# Side-chain replacements in a minibinder against an IrrE-like protein

The target is an IrrE N-terminal-like domain-containing protein from Bacillaceae.

Target sequence: MNFPQYTTTALEDWVTNWYLNRNFHYPNELILPKIAMHYEIFVKYKPFASHYTRFGRYKEIVLNSTLDKATQREQFFHELCHAVRHVGKQTMLLDAFRELQERDANHFTLYAALPHHMIMNYDFNESELIERWAHDFGVSYELCEERLIKIIRLSGCTK

Starting binder sequence: QGFQEFLENVRADVASVKTPEEARLELAQAKEDLEDSKAYKAEVEKEEPNNKDHAEDAEEKITKASTHINLLEERIVKLAAQAQ

Modelled complex:
Amino acid sequence: MNFPQYTTTALEDWVTNWYLNRNFHYPNELILPKIAMHYEIFVKYKPFASHYTRFGRYKEIVLNSTLDKATQREQFFHELCHAVRHVGKQTMLLDAFRELQERDANHFTLYAALPHHMIMNYDFNESELIERWAHDFGVSYELCEERLIKIIRLSGCTK
Amino acid sequence: QGFQEFLENVRADVASVKTPEEARLELAQAKEDLEDSKAYKAEVEKEEPNNKDHAEDAEEKITKASTHINLLEERIVKLAAQAQ
């Protein structure tokens, strides 16, 4: 096995278990409308900024149709986090609380776009790891680099 | 289609409300959704005055919020009429 053992977070474990319980096992299975359907969220593509909207039980994620697919995918997971983890109205929150929710959405995006149980099948030491992740998972090199850096920090590096 | 999907979901949500107390709480939230939709429209008009698709979406959100409110107000009247 050429992938390091590292200490996962509770959010990462939650995402991994969510995917496993619904039979998402491979990167090519991460089809955005299929994921959204489990939460009864409609996915729409429109030529303006991505966002989440709710009116009672009606839930909708709008993805900006002018962006490339990697950016759309990352924004989908960002908005999905707000839809499933951030109950209540965001407009009534203090700036400090809003910033915490955005940080949570960024962490959720890392784990949902690059899930532990899928990325662990890659050779961690391969020089093309970032390129293969970006290609297979359909995300930016920047997101893959951020995921990798955090895994290195959590892999038991001693000071 | 988008608006019909909205109507089906919101009608089901409103029909599930069984007491006037629940209905008033849902109505308060729906009124807040309307104010959020108006704020969104104002932001769209300020930041993207020439994006007609975005402007139409902002108007549609206001229509959806108003529709939700109207359905809840009808539900409150119906629940109040069902005897004391």

All structures and binding effects here are computed predictions, and none has been measured.

## Step 1. D36S

Binder Asp36, in helix 2, forms a salt bridge with target Lys89. What happens with a small, neutral serine?

Result: Computed binding is about the same, and the starting design remains the parent, the best so far on which each step builds. Ser36 has no lasting target contact, and binder Asp33 also loses its bridge to Lys89. These charge pairs apparently contribute little.

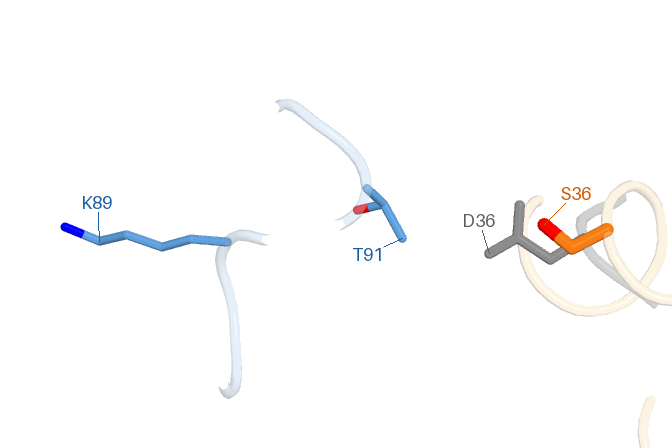
D36S beside target Lys89 and Thr91, with the old side chain gray, the new one orange and target residues blue. Here and below, any dashes link polar atoms that lie close in one sampled model; some don't hold up in repeat predictions, and the text doesn't count them.

## Step 2. V10M

Binder Val10, in helix 1, only grazes target Phe55 and Tyr58. How does methionine compare?

Result: Computed binding goes up, and V10M is carried forward. Met10 rests against Phe55, probably because its longer nonpolar chain spans a gap that valine cannot. Nearby, binder Asp13 trades its contact with target Gly56 for a hydrogen bond to the backbone of target Arg57.

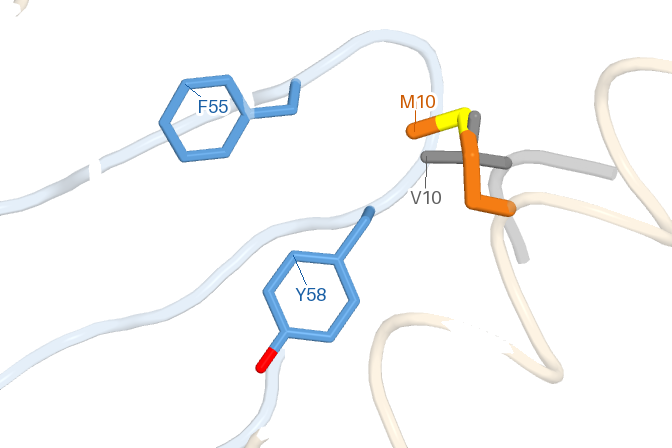
V10M with target Phe55 and Tyr58.

## Step 3. D13K

Besides that hydrogen bond, binder Asp13 in helix 1 lies against target Arg57 and forms a salt bridge with it. What does reversing the charge do?

Result: This is a predicted gain, so D13K joins the parent. Lys13 still touches Arg57 but bridges to target Glu40, while binder Asp33 gains a hydrogen bond to the backbone of target Gly56. Lysine's length likely lets it lie along the arginine while delivering its charge to the glutamate.

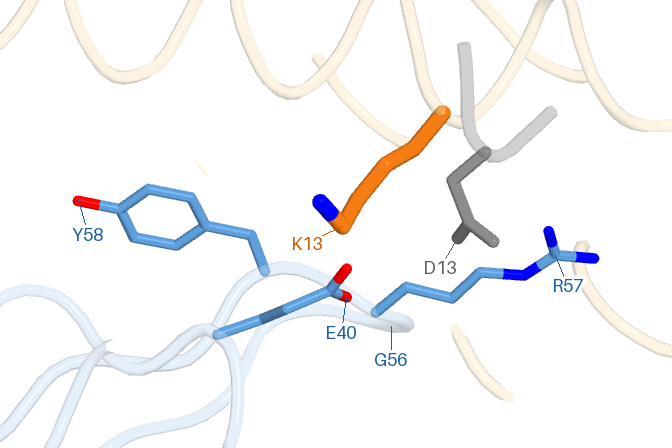
D13K with target Glu40, Gly56, Arg57 and Tyr58.

## Step 4. K61L

Binder Lys61, in helix 3, hydrogen-bonds to target His51 and leans on target Thr53 and Phe55. How does leucine fare here?

Result: Computed binding goes down sharply, and the parent stands. The variant cannot be placed reliably on the target, so its contacts are unknown. Leucine is shorter and has no side-chain hydrogen-bond donor, suggesting that nonpolar contact alone is insufficient.

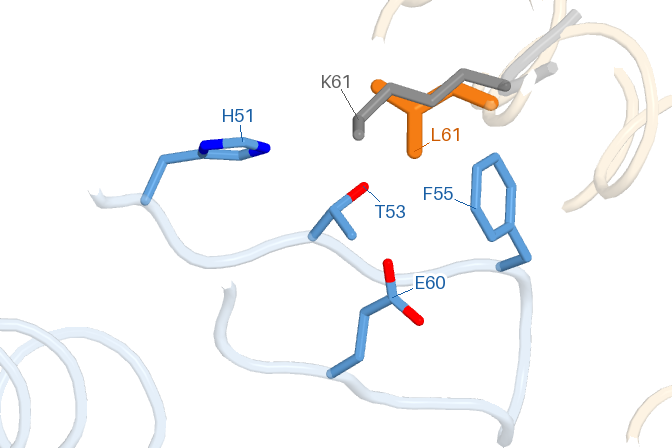
K61L laid onto the parent's pose, with target His51, Thr53, Phe55 and Glu60.

## Step 5. K61R

Arginine shares the positive charge of binder Lys61. What follows when it takes that lysine's place against target His51, Thr53 and Phe55?

Result: The replacement is expected to hurt and is dropped. Arg61 keeps the hydrogen bond and presses against His51, but leaves Thr53 and Phe55. Helix 1 gains contacts with target Arg57 and Tyr58 while losing others with target Phe42 and Phe55. The broader arginine tip may shift how the whole binder sits.

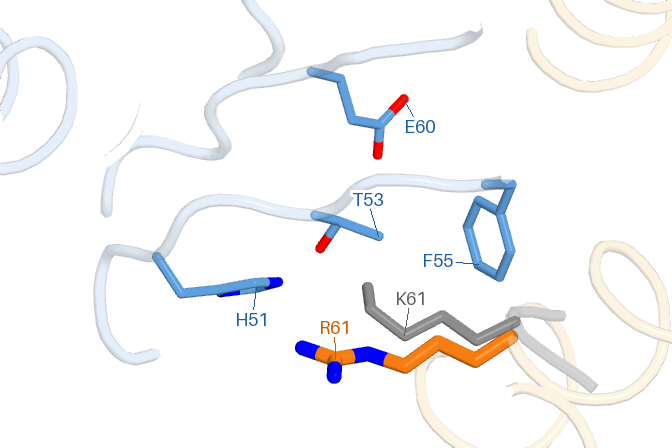
K61R with target His51, Thr53, Phe55 and Glu60.

## Step 6. N51M

Binder Asn51 sits in a loop and, in the parent, just brushes target Pro47 and Phe48. What effect does methionine have?

Result: The prediction hardly moves, and Asn51 stays. Met51 only skims Pro47, and binder Lys61 now lies near the like charge of target Lys46. The loop is probably too peripheral to bury the added nonpolar surface.

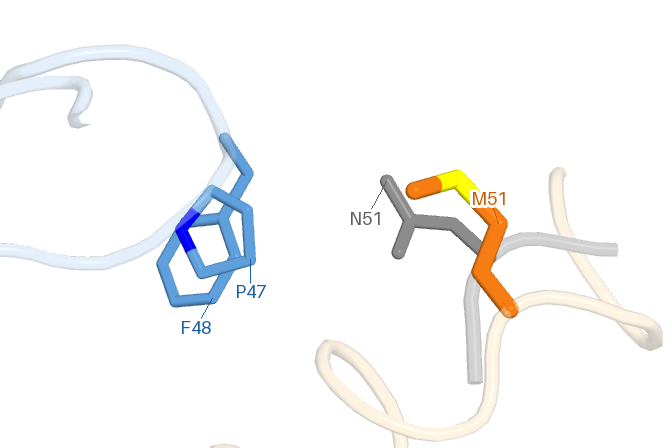
N51M with target Pro47 and Phe48.

## Step 7. K64Y

Binder Lys64, in helix 3, rests on target Phe55 and forms a salt bridge with target Glu60, close to the positive target Lys46. How does an uncharged tyrosine compare?

Result: The predicted loss is large, and Lys64 is retained. No dependable binding arrangement emerges. Tyrosine cannot make the salt bridge, and its ring may fit poorly where a slender chain lay.

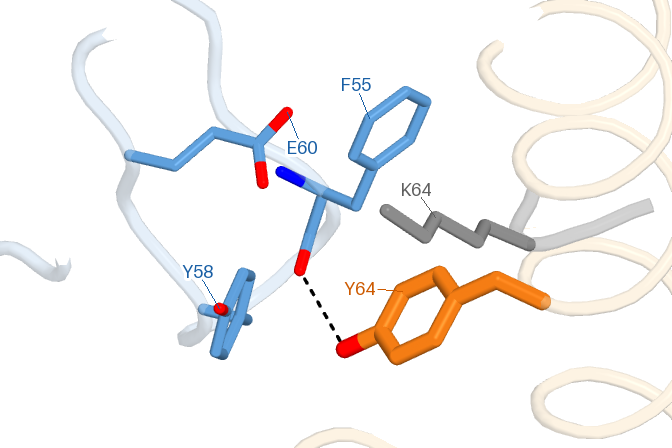
K64Y with target Phe55, Tyr58 and Glu60.

## Step 8. K61H

Binder Lys61 touches target Thr53 and Phe55 while hydrogen-bonding to target His51. What happens with histidine, a compact polar ring?

Result: Computed binding goes far down, with no trustworthy placement, and the parent is unchanged. Histidine can form hydrogen bonds but is short and mostly neutral. Together with leucine and arginine, it suggests that this site prefers a long, narrow, positive side chain.

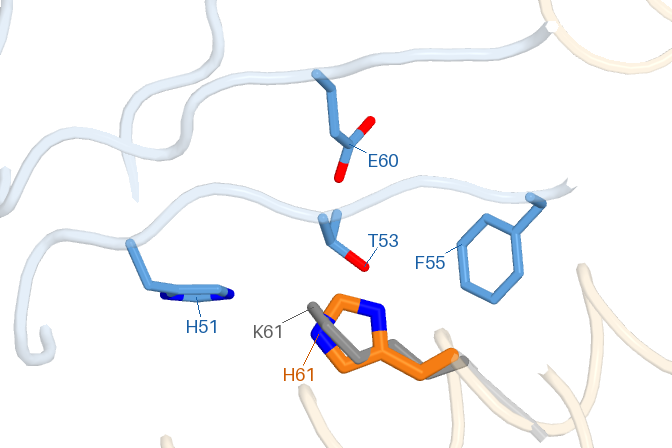
K61H laid onto the parent's pose, with target His51, Thr53, Phe55 and Glu60.

## Step 9. F6M

Binder Phe6, in helix 1, nestles against target Phe55 and Tyr58. What comes of exchanging its ring for methionine's flexible chain?

Result: This is expected to hurt badly, so Phe6 stays. The complex is too uncertain for its contacts to be read. A flat, rigid ring probably meets the two target rings more fully than methionine can.

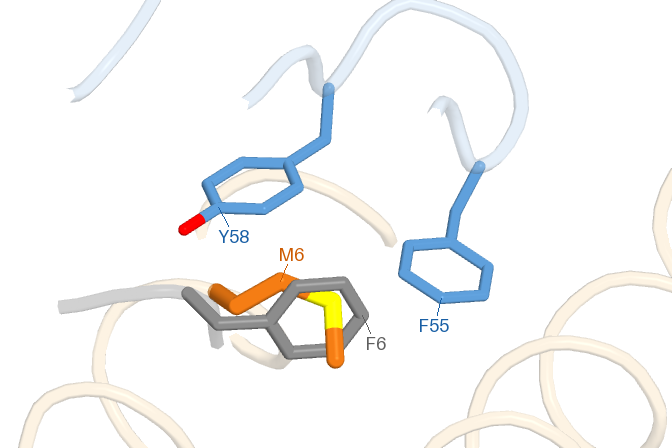
F6M with target Phe55 and Tyr58.

## Step 10. H54M

Binder His54, in helix 3, lies against target Phe48. How does methionine fare in its place?

Result: Computed binding goes up, and H54M enters the parent alongside V10M and D13K. Met54 keeps the contact with Phe48, which binder Asp53 now touches too. A pliable nonpolar chain may cover this phenyl ring better than polar histidine does.

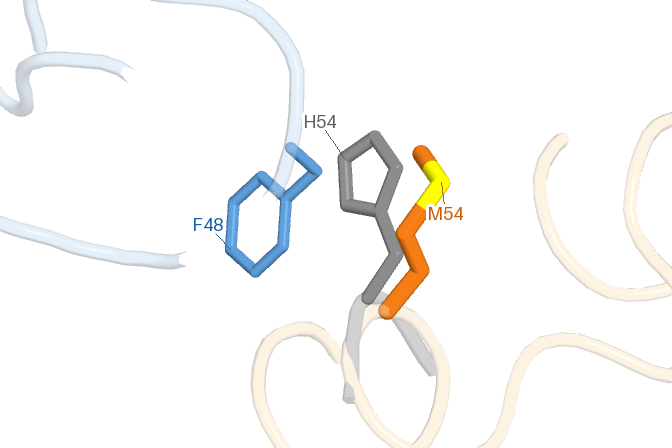
H54M with target Phe48.

## Step 11. E60K

The binder's own Glu60, in helix 3, forms a salt bridge with target Lys46. What does a lysine do here?

Result: It brings a large predicted loss and is not kept. Lys60 finds no stable partner, and the parent's hydrogen bond from the Lys13 backbone to target Arg57 disappears. New salt bridges, from binder Glu22 to Arg57 and binder Asp33 to target Lys89, do not compensate. Attraction to Lys46 has probably become repulsion.

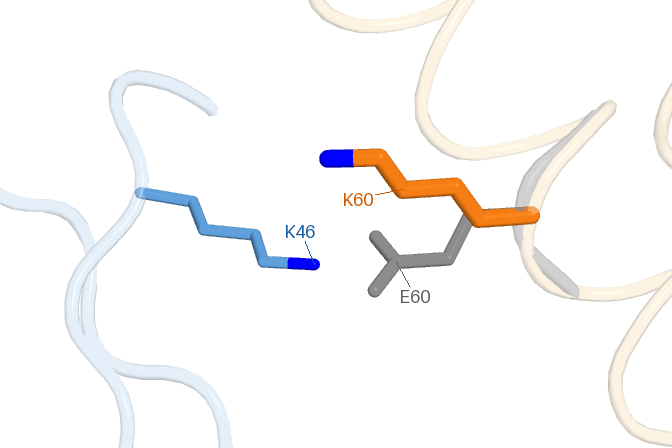
E60K with target Lys46.

## Step 12. H68A

Binder His68, in helix 3, makes only glancing contact with target Phe55 and Gly56. What follows from trimming it to alanine?

Result: Computed binding goes down steeply, and His68 remains. Ala68 has no persistent target contact. Binder Glu26 moves against target Arg57, which loses its hydrogen bond to the binder's Lys13 backbone. These modest shifts do not explain so large an effect.

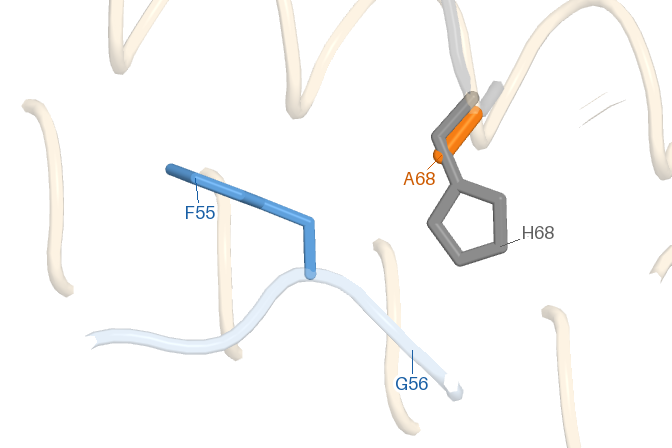
H68A with target Phe55 and Gly56.

## Step 13. F6M

Binder Phe6 still touches target Phe55 and Tyr58. How does methionine compare now that the parent carries Met54?

Result: There is again a predicted loss, though a milder one, and Phe6 is kept. Met6 touches Tyr58 but not Phe55. Binder Met10 also leaves Phe55, binder Glu5 loses its bridge to target Lys44, and the Lys13 backbone bond to target Arg57 breaks. Phenylalanine may therefore help seat helix 1 as a whole.

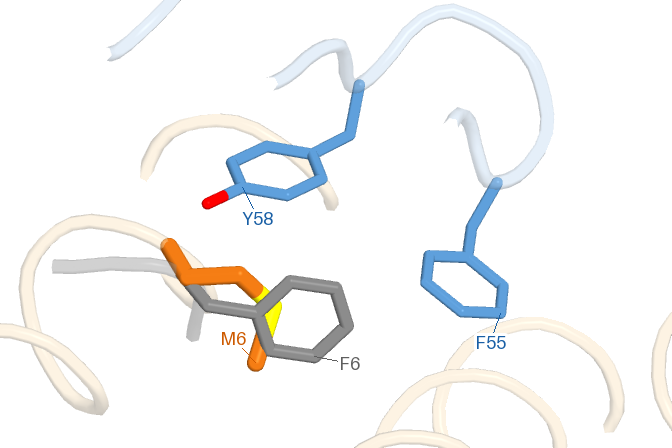
F6M with target Phe55 and Tyr58.

## Step 14. K64Y

In the Met54 parent, binder Lys64 still lies on target Phe55 and pairs with target Glu60. What does tyrosine do in this setting?

Result: Once more it is expected to hurt greatly, and the parent stands. The binder's position is again unresolved. Seeing this in both parents suggests that the difficulty is local to position 64.

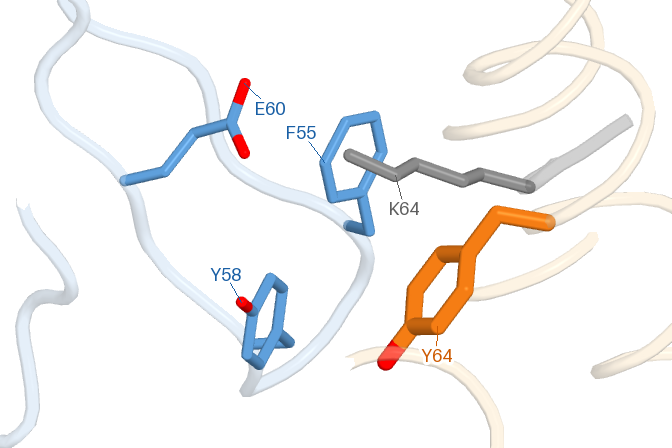
K64Y with target Phe55, Tyr58 and Glu60.

## Step 15. D57N

Binder Asp57, in helix 3, bridges to target Lys46 and touches target Phe48. What happens with asparagine, similar in shape but neutral?

Result: A large predicted loss leaves Asp57 in place. Asn57 still touches Phe48, but the salt bridge is gone. Helix 1 also rearranges, gaining contacts with target Tyr58 and losing some with target Phe42 and Phe55. Because side-chain shape changes so little, the missing charge is the likeliest cause.

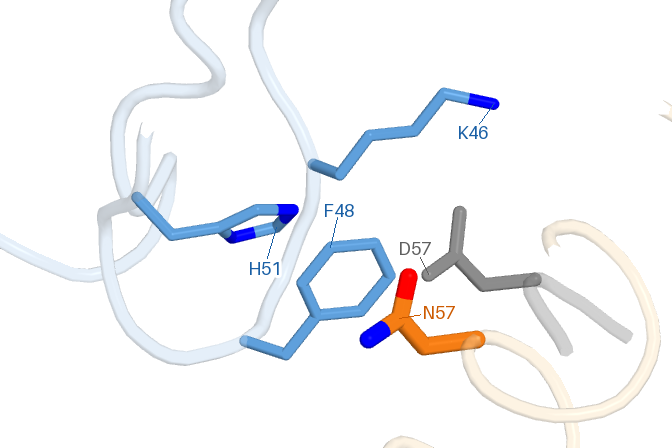
D57N with target Lys46, Phe48 and His51.

## Step 16. E5R

Binder Glu5, in helix 1, rests on target Phe42 and forms a salt bridge with target Lys44. What is the effect of a positive arginine?

Result: Computed binding is essentially level, and Glu5 stays. Arg5 loses the bridge but keeps the Phe42 contact, while binder Lys13 gains contact with target Tyr58. The bridge may matter little, or the new contact may offset its loss.

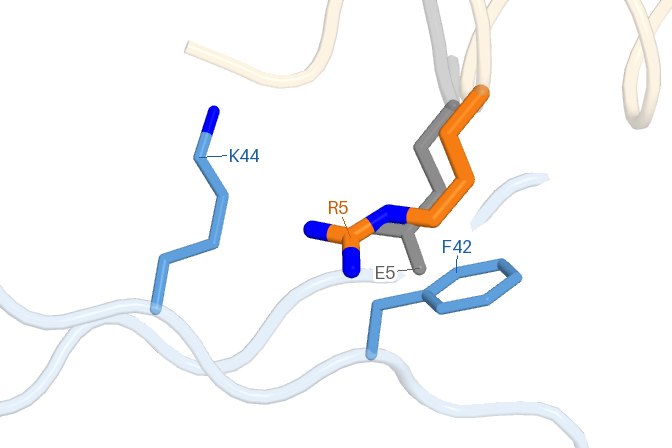
E5R with target Phe42 and Lys44.

## Step 17. K64E

Binder Lys64 touches target Phe55 and bridges to target Glu60. How does glutamate fare there?

Result: Computed binding goes down heavily, and the replacement is dropped. No reliable complex is obtained. Like tyrosine, glutamate forfeits the salt bridge, and it probably repels target Glu60 as well.

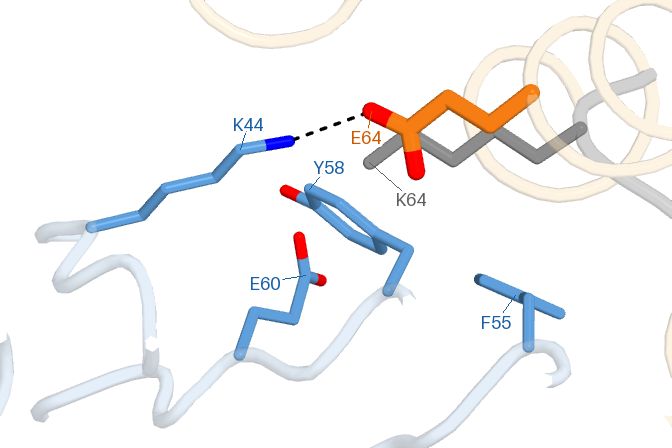
K64E with target Lys44, Phe55, Tyr58 and Glu60.

## What this target wants from a binder

The best design in the series carries V10M, D13K and H54M. It shows a large predicted gain over the start, and its interface is modelled with confidence.

Final binder sequence: QGFQEFLENMRAKVASVKTPEEARLELAQAKEDLEDSKAYKAEVEKEEPNNKDMAEDAEEKITKASTHINLLEERIVKLAAQAQ

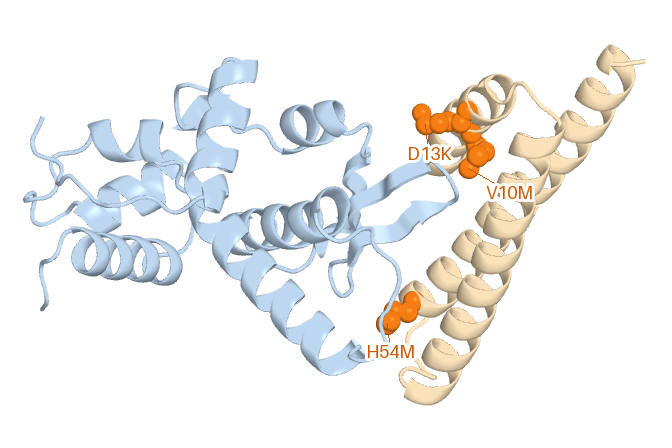
The final complex, with the target pale blue, the binder pale orange and the side chains changed by V10M, D13K and H54M as orange spheres.

The predictions favor a binder whose helices 1 and 3 cover the target's aromatic residues. That means a ring at binder position 6 against target Phe55 and Tyr58, and methionines at 10 and 54 against target Phe55 and Phe48, respectively.

They also favor specific charges: acidic side chains at binder positions 57 and 60 facing target Lys46, and lysines at 13, 61 and 64 reaching target Glu40, His51 and Glu60, respectively.

The changes to avoid, all expected to hurt, are neutralizing binder Asp57, reversing the charge of binder Glu60, replacing Lys61 (even with arginine) or Lys64, exchanging Phe6 for methionine, and trimming His68 despite its faint contacts. Binder positions 5, 36 and 51 each tolerate the one replacement tried, so a salt bridge in a model does not by itself mark a residue as essential.